# An antibody Fv against a bacterial XRE family regulator

The starting design is an antibody Fv that sits across the helices and adjoining loops of its target, a bacterial XRE family transcriptional regulator.

Target sequence: MPTSKRPASDARKVFGIRLREARWERDLTLEDVAEKADMNWSYIAQVERGERNVSIDNLAALADAVDMALPDLLQPLPAGTDDQKTQAVSKKKKQTNG

Starting design: VH: QVQLQESGPGLVAPSQSLSITCTVSGFSLTSYDVNWVRQPPGKGLEWLGMILEDGYESYNSALKSRLSISKDNSKSQVFLKMNSLHTDDTARYYCARGKPGRLDYWGQGTTLTVSS VL: DIVLTQSPASLSASVGETVTITCRASGNILKYLAWYQQKQGKSPQLLVYSASKLADGVPSRFSGSGSGTQYSLKINSLQPEDFGSYYCQHYFGYLWTFGGGTKLEIK

Computed backbone of the complex, before any changes:
């Protein structure tokens, strides 16, 4: 039976950006969020960069740690937000995020 | 009291390497990012790169192959290394604290002259 | 890479005038934009962050605005100490850049 890893979703990137926004707006350090969420602060840094496949329970804990409803941290980004990426690269690799 | 201070060699020959130290006080390197910015004489600011709280590094795309940023959290020091210097690398080099990304405290800068 | 295009590159104005400096981003930076003032021979100083929030101690005659790809810094009623260079900088994502700068000179 073939198995393949699911490619990283845009949801990782959206949540990471939104979590970082929420943390910055509240003047919280990674250590502050880590204490509230009972998580390692380096793991939270990786989540913000979209490098982790985060469980729904951890998403909920992070949302609580920054005083946000989880759906608000998953709101789509406005159009044009990814223009800094070179989306027109003709040689494409499968996106994988850790 | 937040402070950053750059210390570097002043004058270096072309093709040599640069090493500048940023010594910080009044904050922890595990709580804030540190950025390197340079300014050639009479020109604008150029972001060189940064090191985040957890040690993640990012670099100016045009200079990435020549740059290295590292830190020692226990010594409150951040290090910039740049290889293969050109006379175009003559500039004032700043370190600055990011919160994150917005640079709220700057050092006074240190001048590097690259000259044969 | 996000490119920031600042305009004008230079500007002459008199004390008491109101000036506006613009910064255009090549992609949406979600208001992760800061403005810096640099007086001759000094380090840059943060004026505005998050597009519109004044840094501590910055006079209210400074204001920032914008969203998406279009941002501006407005200086009402210029004072002699406002002359110098101004830079925008974005900090969206993890690869950051400065605009080219605007030199504000006394007319």
């Amino acid at each position: 039976m073939p198995t393949s890893k699911r490619p990283a979703s845009d949801a990782r990137k959206v949540f990471g950006i939104r979590l970082r926004e929420a943390r910055w707006e509240r003047d919280l350090t990674l250590e502050d969020v880590a204490e509230k969420a009972d998580m390692n602060w380096s793991y939270i840094a990786q989540v913000e960069r979209g490098e982790r496949n985060v469980s729904i329970d951890n998403l909920a804990a992070l949302a609580d740690a920054v005083d946000m409803a989880l759906p608000d941290l998953l709101q789509p980004l406005p159009a044009g937000t990814d223009d800094q990426k070179t989306q027109a690269v003709s040689k494409k690799k499968k996106q994988t995020n850790g | 009291q937040v402070q950053l201070q750059e210390s570097g060699p002043g004058l270096v020959a072309p093709s040599q390497s640069l090493s500048i130290t940023c010594t910080v006080s009044g904050f922890s390197l595990t709580s804030y990012d540190v950025n390197w910015v340079r300014q050639p004489p009479g020109k604008g600011l150029e972001w060189l790169g940064m090191i985040l709280e957890d040690g993640y590094e990012s670099y100016n795309s045009a200079l990435k192959s020549r740059l290295s940023i590292s830190k020692d959290n226990s010594k409150s020091q951040v290090f910039l290394k740049m290889n293969s210097l050109h006379t175009d690398d003559t500039a004032r080099y700043y370190c600055a604290r990011g919160k994150p990304g917005r640079l709220d405290y700057w050092g006074q800068g240190t001048t590097l002259t690259v000259s044969s | 890479d996000i490119v920031l295009t600042q305009s004008p590159a230079s500007l002459s104005a008199s004390v008491g005038e109101t000036v506006t400096i613009t910064c255009r981003a090549s992609g949406n930076i979600l208001k992760y934009l800061a403005w810096y003032q640099q007086k001759q021979g000094k380090s840059p100083q943060l004026l505005v962050y998050s597009a519109s929030k004044l840094a501590d101690g910055v006079p209210s005659r400074f204001s920032g605005s914008g969203s998406g790809t279009q941002y501006s810094l407005k200086i009402n009623s210029l004072q002699p100490e406002d002359f110098g260079s101004y830079y925008c900088q974005h900090y969206f994502g993890y690869l950051w850049t400065f605009g080219g700068g605007t030199k504000l000179e006394i007319k």

Numbering runs sequentially along each chain. Heavy-chain CDR-H2 lies against target W41 and R49, while CDR-H3 and the light chain meet around target W24. Light-chain CDR-L3 hydrogen-bonds to target R20. All structures here are models, and every effect on binding is an estimate that no experiment has checked.

## Trial 1: heavy-chain K99F, light-chain N28S

Heavy-chain K99 forms a salt bridge with target D27, and light-chain N28 rests against target T81. What follows from an aromatic ring and a smaller polar group?

Prediction: The pair ranks worse than the start. The binder shifts, F99 lies along target D27, L28 and T29, and S28 only grazes T81. The ring's contacts may not repay the lost salt bridge.

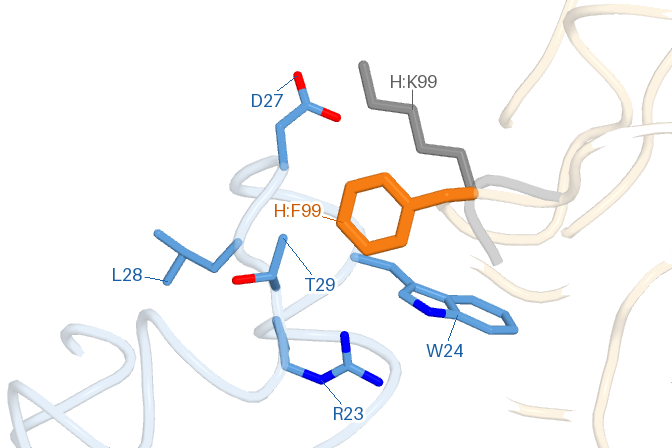
Heavy-chain K99F near target D27, L28 and T29, with the old binder overlaid on the new pose: old side chain gray, new orange, target blue. These views use one predicted model apiece and draw its polar contacts as dashes; the text follows the consensus of the predictions, so the two can differ.

## Trial 2: heavy-chain E53Q/P100L

Heavy-chain E53 touches target L30 and W41, and P100 touches target W24. How do glutamine and leucine compare?

Prediction: A gain, and both changes enter the running best. Q53 adds a hydrogen bond to target E31, plausibly easier without a negative charge of its own. L100 reaches both W24 and D27. As the binder resettles, heavy-chain R102 forms a salt bridge with target D27, though a few contacts elsewhere lapse.

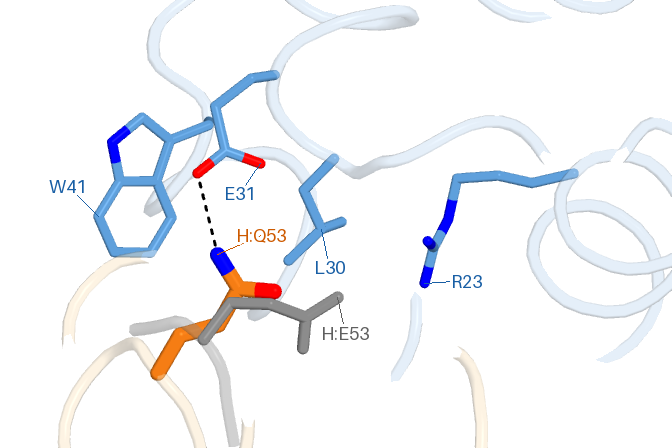
Heavy-chain E53Q beside target L30, E31 and W41.

## Trial 3: heavy-chain G98L, light-chain Y91L

Heavy-chain G98 has no lasting hold on the target, while light-chain Y91 leans on target W24. What does leucine do at both?

Prediction: The design comes out ahead and becomes the running best. L98 only brushes W24, but the L91 backbone hydrogen-bonds to target R20. Heavy-chain L100 reaches target L28, and light-chain Y32 and K53 bond to the target backbone at I17 and E25, respectively. The loops seem to seat better as a group.

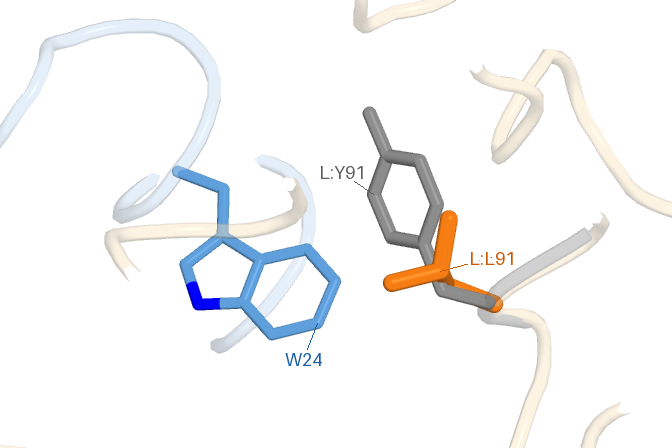
Light-chain Y91L beside target W24.

## Trial 4: heavy-chain Q53H/L100F

Heavy-chain Q53 hydrogen-bonds to target E31, and L100 covers target W24, D27 and L28. How do rings fare here?

Prediction: This ranks worse than the running best. F100 extends to target T29, but H53 lacks the E31 bond, and light-chain K53 loses its bond to the target E25 backbone. Those bonds may matter more than the added surface.

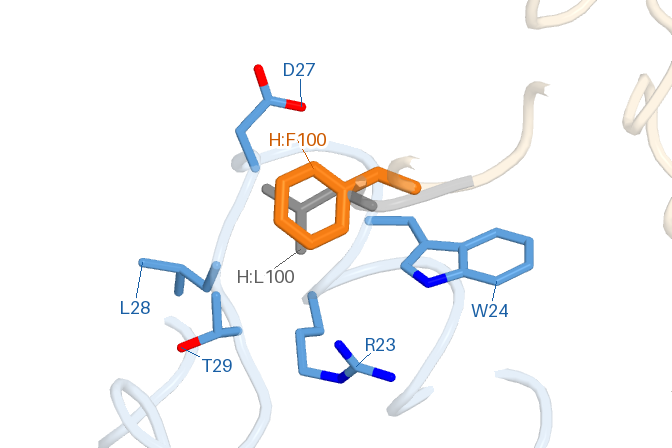
Heavy-chain L100F among target W24, D27, L28 and T29.

## Trial 5: light-chain F92I/Y94K

In CDR-L3, F92 contacts target I17 and T81, and Y94 lies against target R20 and R49. What happens when both rings are replaced?

Prediction: A loss. The binder moves, leaving I92 with only faint contacts. K94 keeps R49 and bonds to the target Q84 backbone, but leaves R20. A positive side chain probably suits these arginines less well than a flat ring does.

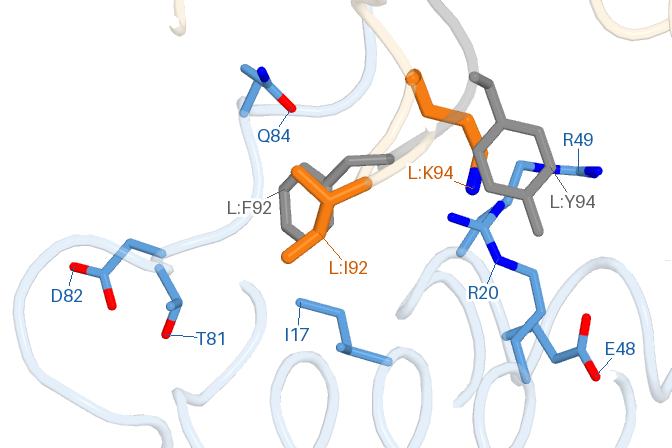
Light-chain F92I/Y94K with target I17, R20, R49, T81 and Q84.

## Trial 6: light-chain G27M/F92R

Light-chain G27 skims target G80, and F92 rests on target I17 and T81. What do two long, flexible side chains bring?

Prediction: The ranking is essentially unchanged, and the running best stays. Both new residues touch the target lightly, and in the shifted complex light-chain N28 loses its backbone bond to target G80. The ring at 92 appears replaceable, at least in this pairing.

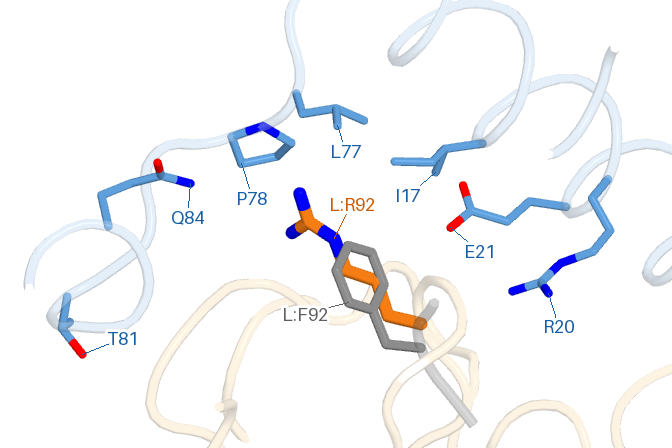
Light-chain F92R near target I17, R20, L77, P78 and T81.

## Trial 7: heavy-chain L52F/G101Q

Heavy-chain L52 just reaches target R49, and G101 just reaches target W24. What does extra bulk do?

Prediction: The variant comes out behind. F52 remains marginal, while Q101 contacts W24 and bonds to its backbone. However, the binder shifts and loses its contact with target L28 and its bonds to the I17 and E25 backbones. One local bond seems to come at its neighbors' expense.

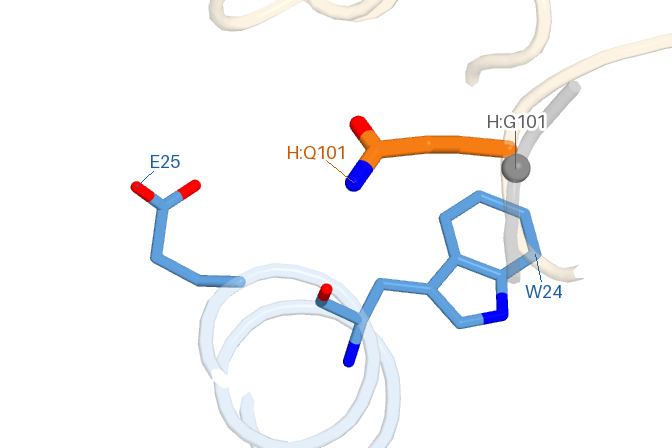
Heavy-chain G101Q beside target W24 and E25.

## Trial 8: heavy-chain L100R, light-chain G27L

Heavy-chain L100 spans target W24, D27 and L28, and light-chain G27 is at the edge of target G80. How do arginine and leucine rank?

Prediction: About level, so neither is kept. R100 retains those contacts, adds target T29 and forms a salt bridge with D27. L27 settles against G80, but light-chain N28 loses its backbone bond there as the binder moves. Gains and losses may cancel.

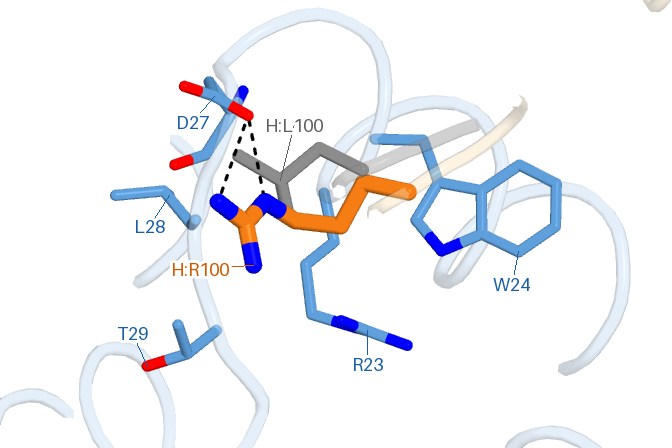
Heavy-chain L100R among target W24, D27, L28 and T29.

## Trial 9: light-chain L91K/Y94I

Light-chain L91 bonds through its backbone to target R20, and Y94 contacts target R20 and R49. Where do lysine and isoleucine leave the design?

Prediction: Far behind. K91 touches target W24 but brings a positive charge near R20, while I94 leaves both arginines for target Q87. Several surrounding contacts vanish too. Repulsion and a weakened hold on R20 probably compound each other.

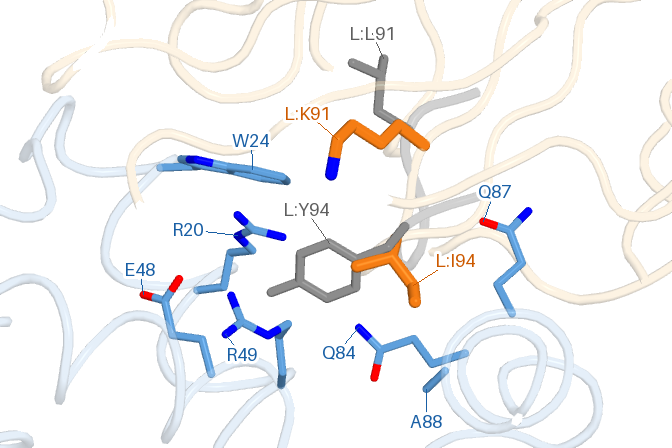
Light-chain L91K/Y94I with target R20, W24, R49 and Q87.

## Trial 10: light-chain S50D/L91I

Light-chain S50 lightly touches target E25, and L91 makes its backbone bond to target R20. What comes of an acid and a leucine isomer?

Prediction: A large loss. D50 sits near the equally negative E25, I91 lacks the R20 bond, and the displaced binder gives up contacts with target I17, L28 and L30. Repulsion, isoleucine's branching close to the backbone, or both could be responsible.

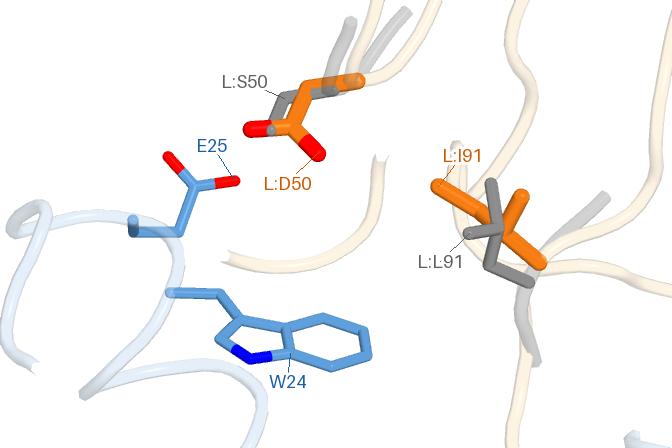
Light-chain S50D/L91I beside target W24 and E25.

## Trial 11: heavy-chain E57Q/Y59H

Neither heavy-chain E57 nor Y59 makes sustained contact with the target. Does changing them matter?

Prediction: There is little difference, and the running best stands. The binder shifts, but Q57 and H59 also stay unengaged, which probably explains the tie.

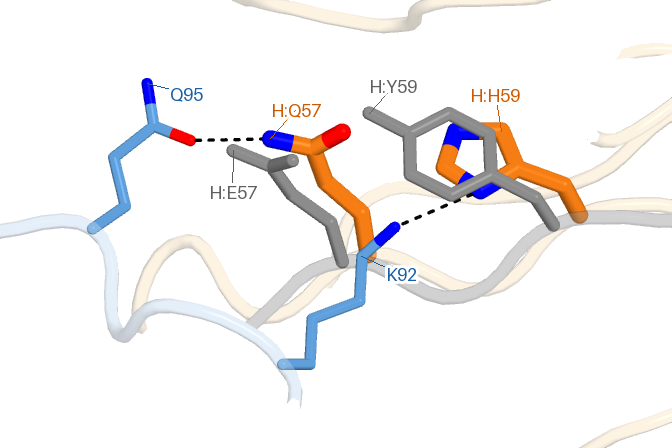
Heavy-chain E57Q/Y59H with target K92 and Q95.

## Trial 12: light-chain Y94E/L95Y

Light-chain Y94 lies against target R20 and R49, and L95 touches target Q87. How do an acid and a neighboring tyrosine perform?

Prediction: They rank worse. Y95 meets target Q84 and K85, bonding to the latter's backbone, but E94 hardly reaches R49. With the binder repositioned, light-chain L91 loses its bond to R20. Contacts with the target's tail seem a poor substitute.

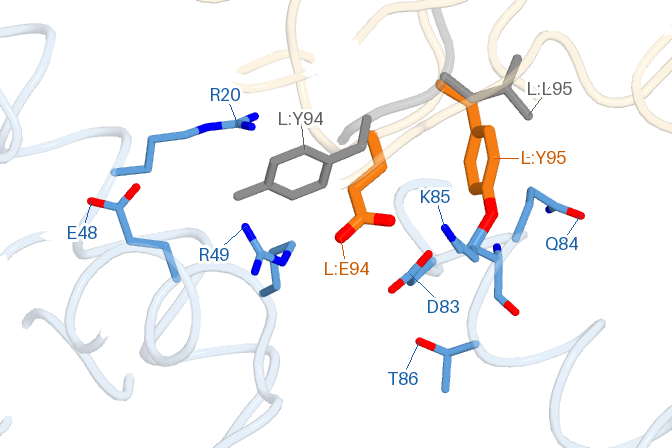
Light-chain Y94E/L95Y with target R20, R49, Q84 and K85.

## Trial 13: light-chain K53R/L95Y

Light-chain K53 holds target E25 by a salt bridge and a bond to its backbone, while L95 touches target Q87. What do arginine and tyrosine do?

Prediction: A tie, with neither change retained. R53 keeps the backbone bond and moves the salt bridge to target D27, and Y95 still touches Q87. These look like even trades, which points toward Y94E as the cost in trial 12.

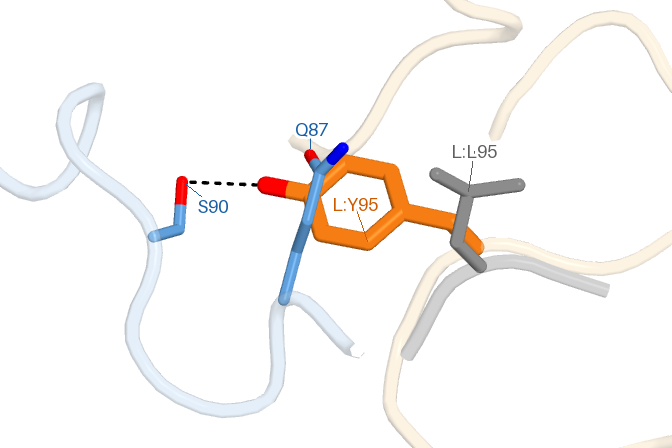
Light-chain L95Y near target Q87 and S90.

## Trial 14: heavy-chain L100M, light-chain Y94E

Heavy-chain L100 covers target W24, D27 and L28, and light-chain Y94 contacts target R20 and R49. How does glutamate fare alongside methionine?

Prediction: The pair comes out behind. M100 adds target T29, and E94 forms a salt bridge with R20, yet light-chain L91 again loses its R20 bond. Charge pairing apparently cannot replace the arrangement that tyrosine supports, although methionine may share the blame.

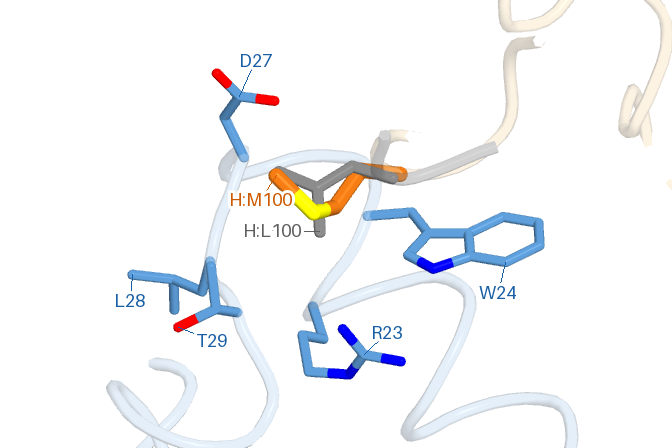
Heavy-chain L100M among target W24, D27, L28 and T29.

## Trial 15: heavy-chain E57S/L100W

Heavy-chain E57 stands clear of the target, while L100 rests on target W24, D27 and L28. What if one shrinks and the other grows?

Prediction: This ranks far worse. S57 skims target Q87 and S90. W100 hydrogen-bonds to D27 and reaches T29 but loses L28, and the light chain's bonds to the target I17 and E25 backbones disappear. The bulky indole may be levering the binder out of position.

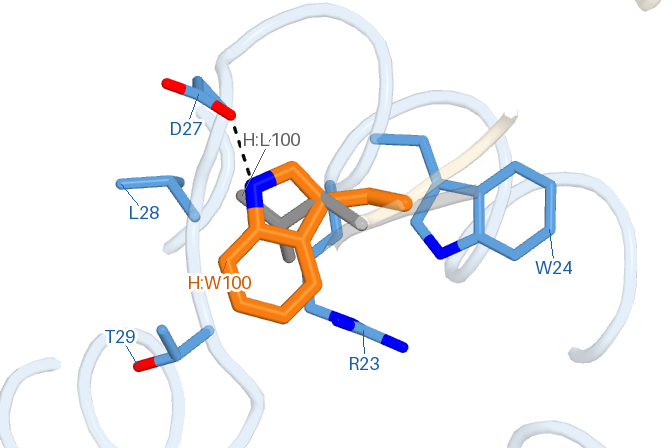
Heavy-chain L100W among target W24, D27, L28 and T29.

## Trial 16: light-chain Y32L/S50G

Light-chain Y32 hydrogen-bonds to target I17 and E21 and touches E21 and W24, while S50 grazes target E25. What results from trimming both?

Prediction: A gain, and both changes join the running best. L32 keeps only W24, G50 makes no lasting contact, and light-chain W96 now meets W24 as well. Closer nonpolar packing around that tryptophan may outweigh the lost hydrogen bonds.

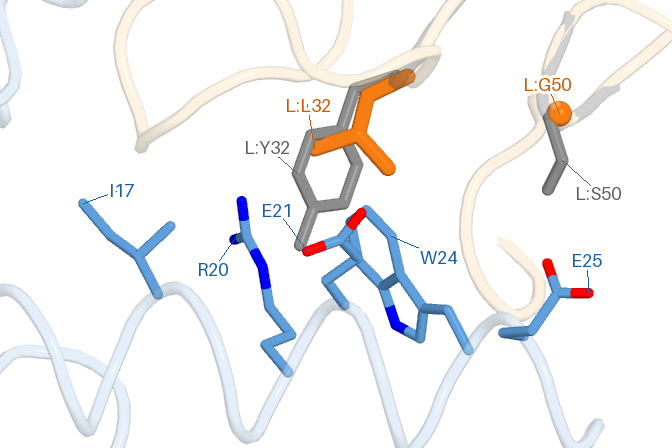
Light-chain Y32L/S50G with target I17, E21, W24 and E25.

## What the predictions favor

The best design carries heavy-chain E53Q/G98L/P100L and light-chain Y32L/S50G/Y91L. It ranks far better than the start, with a confidently modeled interface. The changes arrived in pairs, so none can be credited alone.

Final design: VH: QVQLQESGPGLVAPSQSLSITCTVSGFSLTSYDVNWVRQPPGKGLEWLGMILQDGYESYNSALKSRLSISKDNSKSQVFLKMNSLHTDDTARYYCARLKLGRLDYWGQGTTLTVSS VL: DIVLTQSPASLSASVGETVTITCRASGNILKLLAWYQQKQGKSPQLLVYGASKLADGVPSRFSGSGSGTQYSLKINSLQPEDFGSYYCQHLFGYLWTFGGGTKLEIK

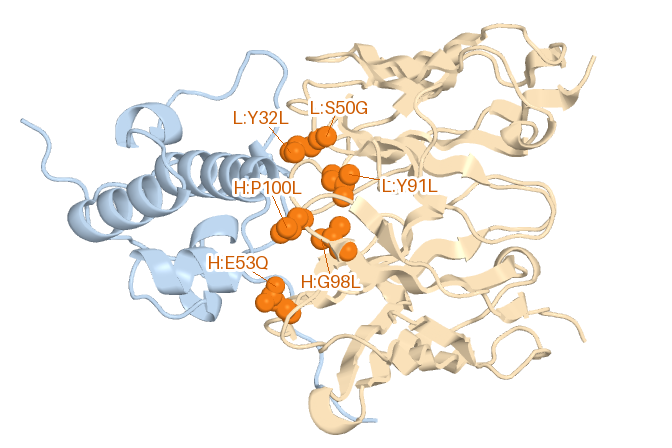
The final complex, with the target pale blue, the binder pale orange and changed side chains as orange spheres.

The predictions favor a nonpolar cradle for target W24, built from heavy-chain L100 and light-chain L32, L91 and W96. At heavy-chain 100, leucine or arginine fits, whereas variants with phenylalanine, methionine or especially tryptophan fall behind.

Target R20 is best served by backbone bonds from light-chain L91 and G93, with tyrosine at 94 spanning R20 and R49. Every variant replacing that tyrosine ranks worse.

Around this center, the models favor positive side chains at light-chain 53 and heavy-chain 102 for target E25 and D27, and an acid at heavy-chain 54 for target R49. Neutral glutamine at heavy-chain 53 suits target E31 and W41. The predictions argue against lysine near target R20, an acid near target E25, and bulk that adds a local contact while unseating the surrounding loops.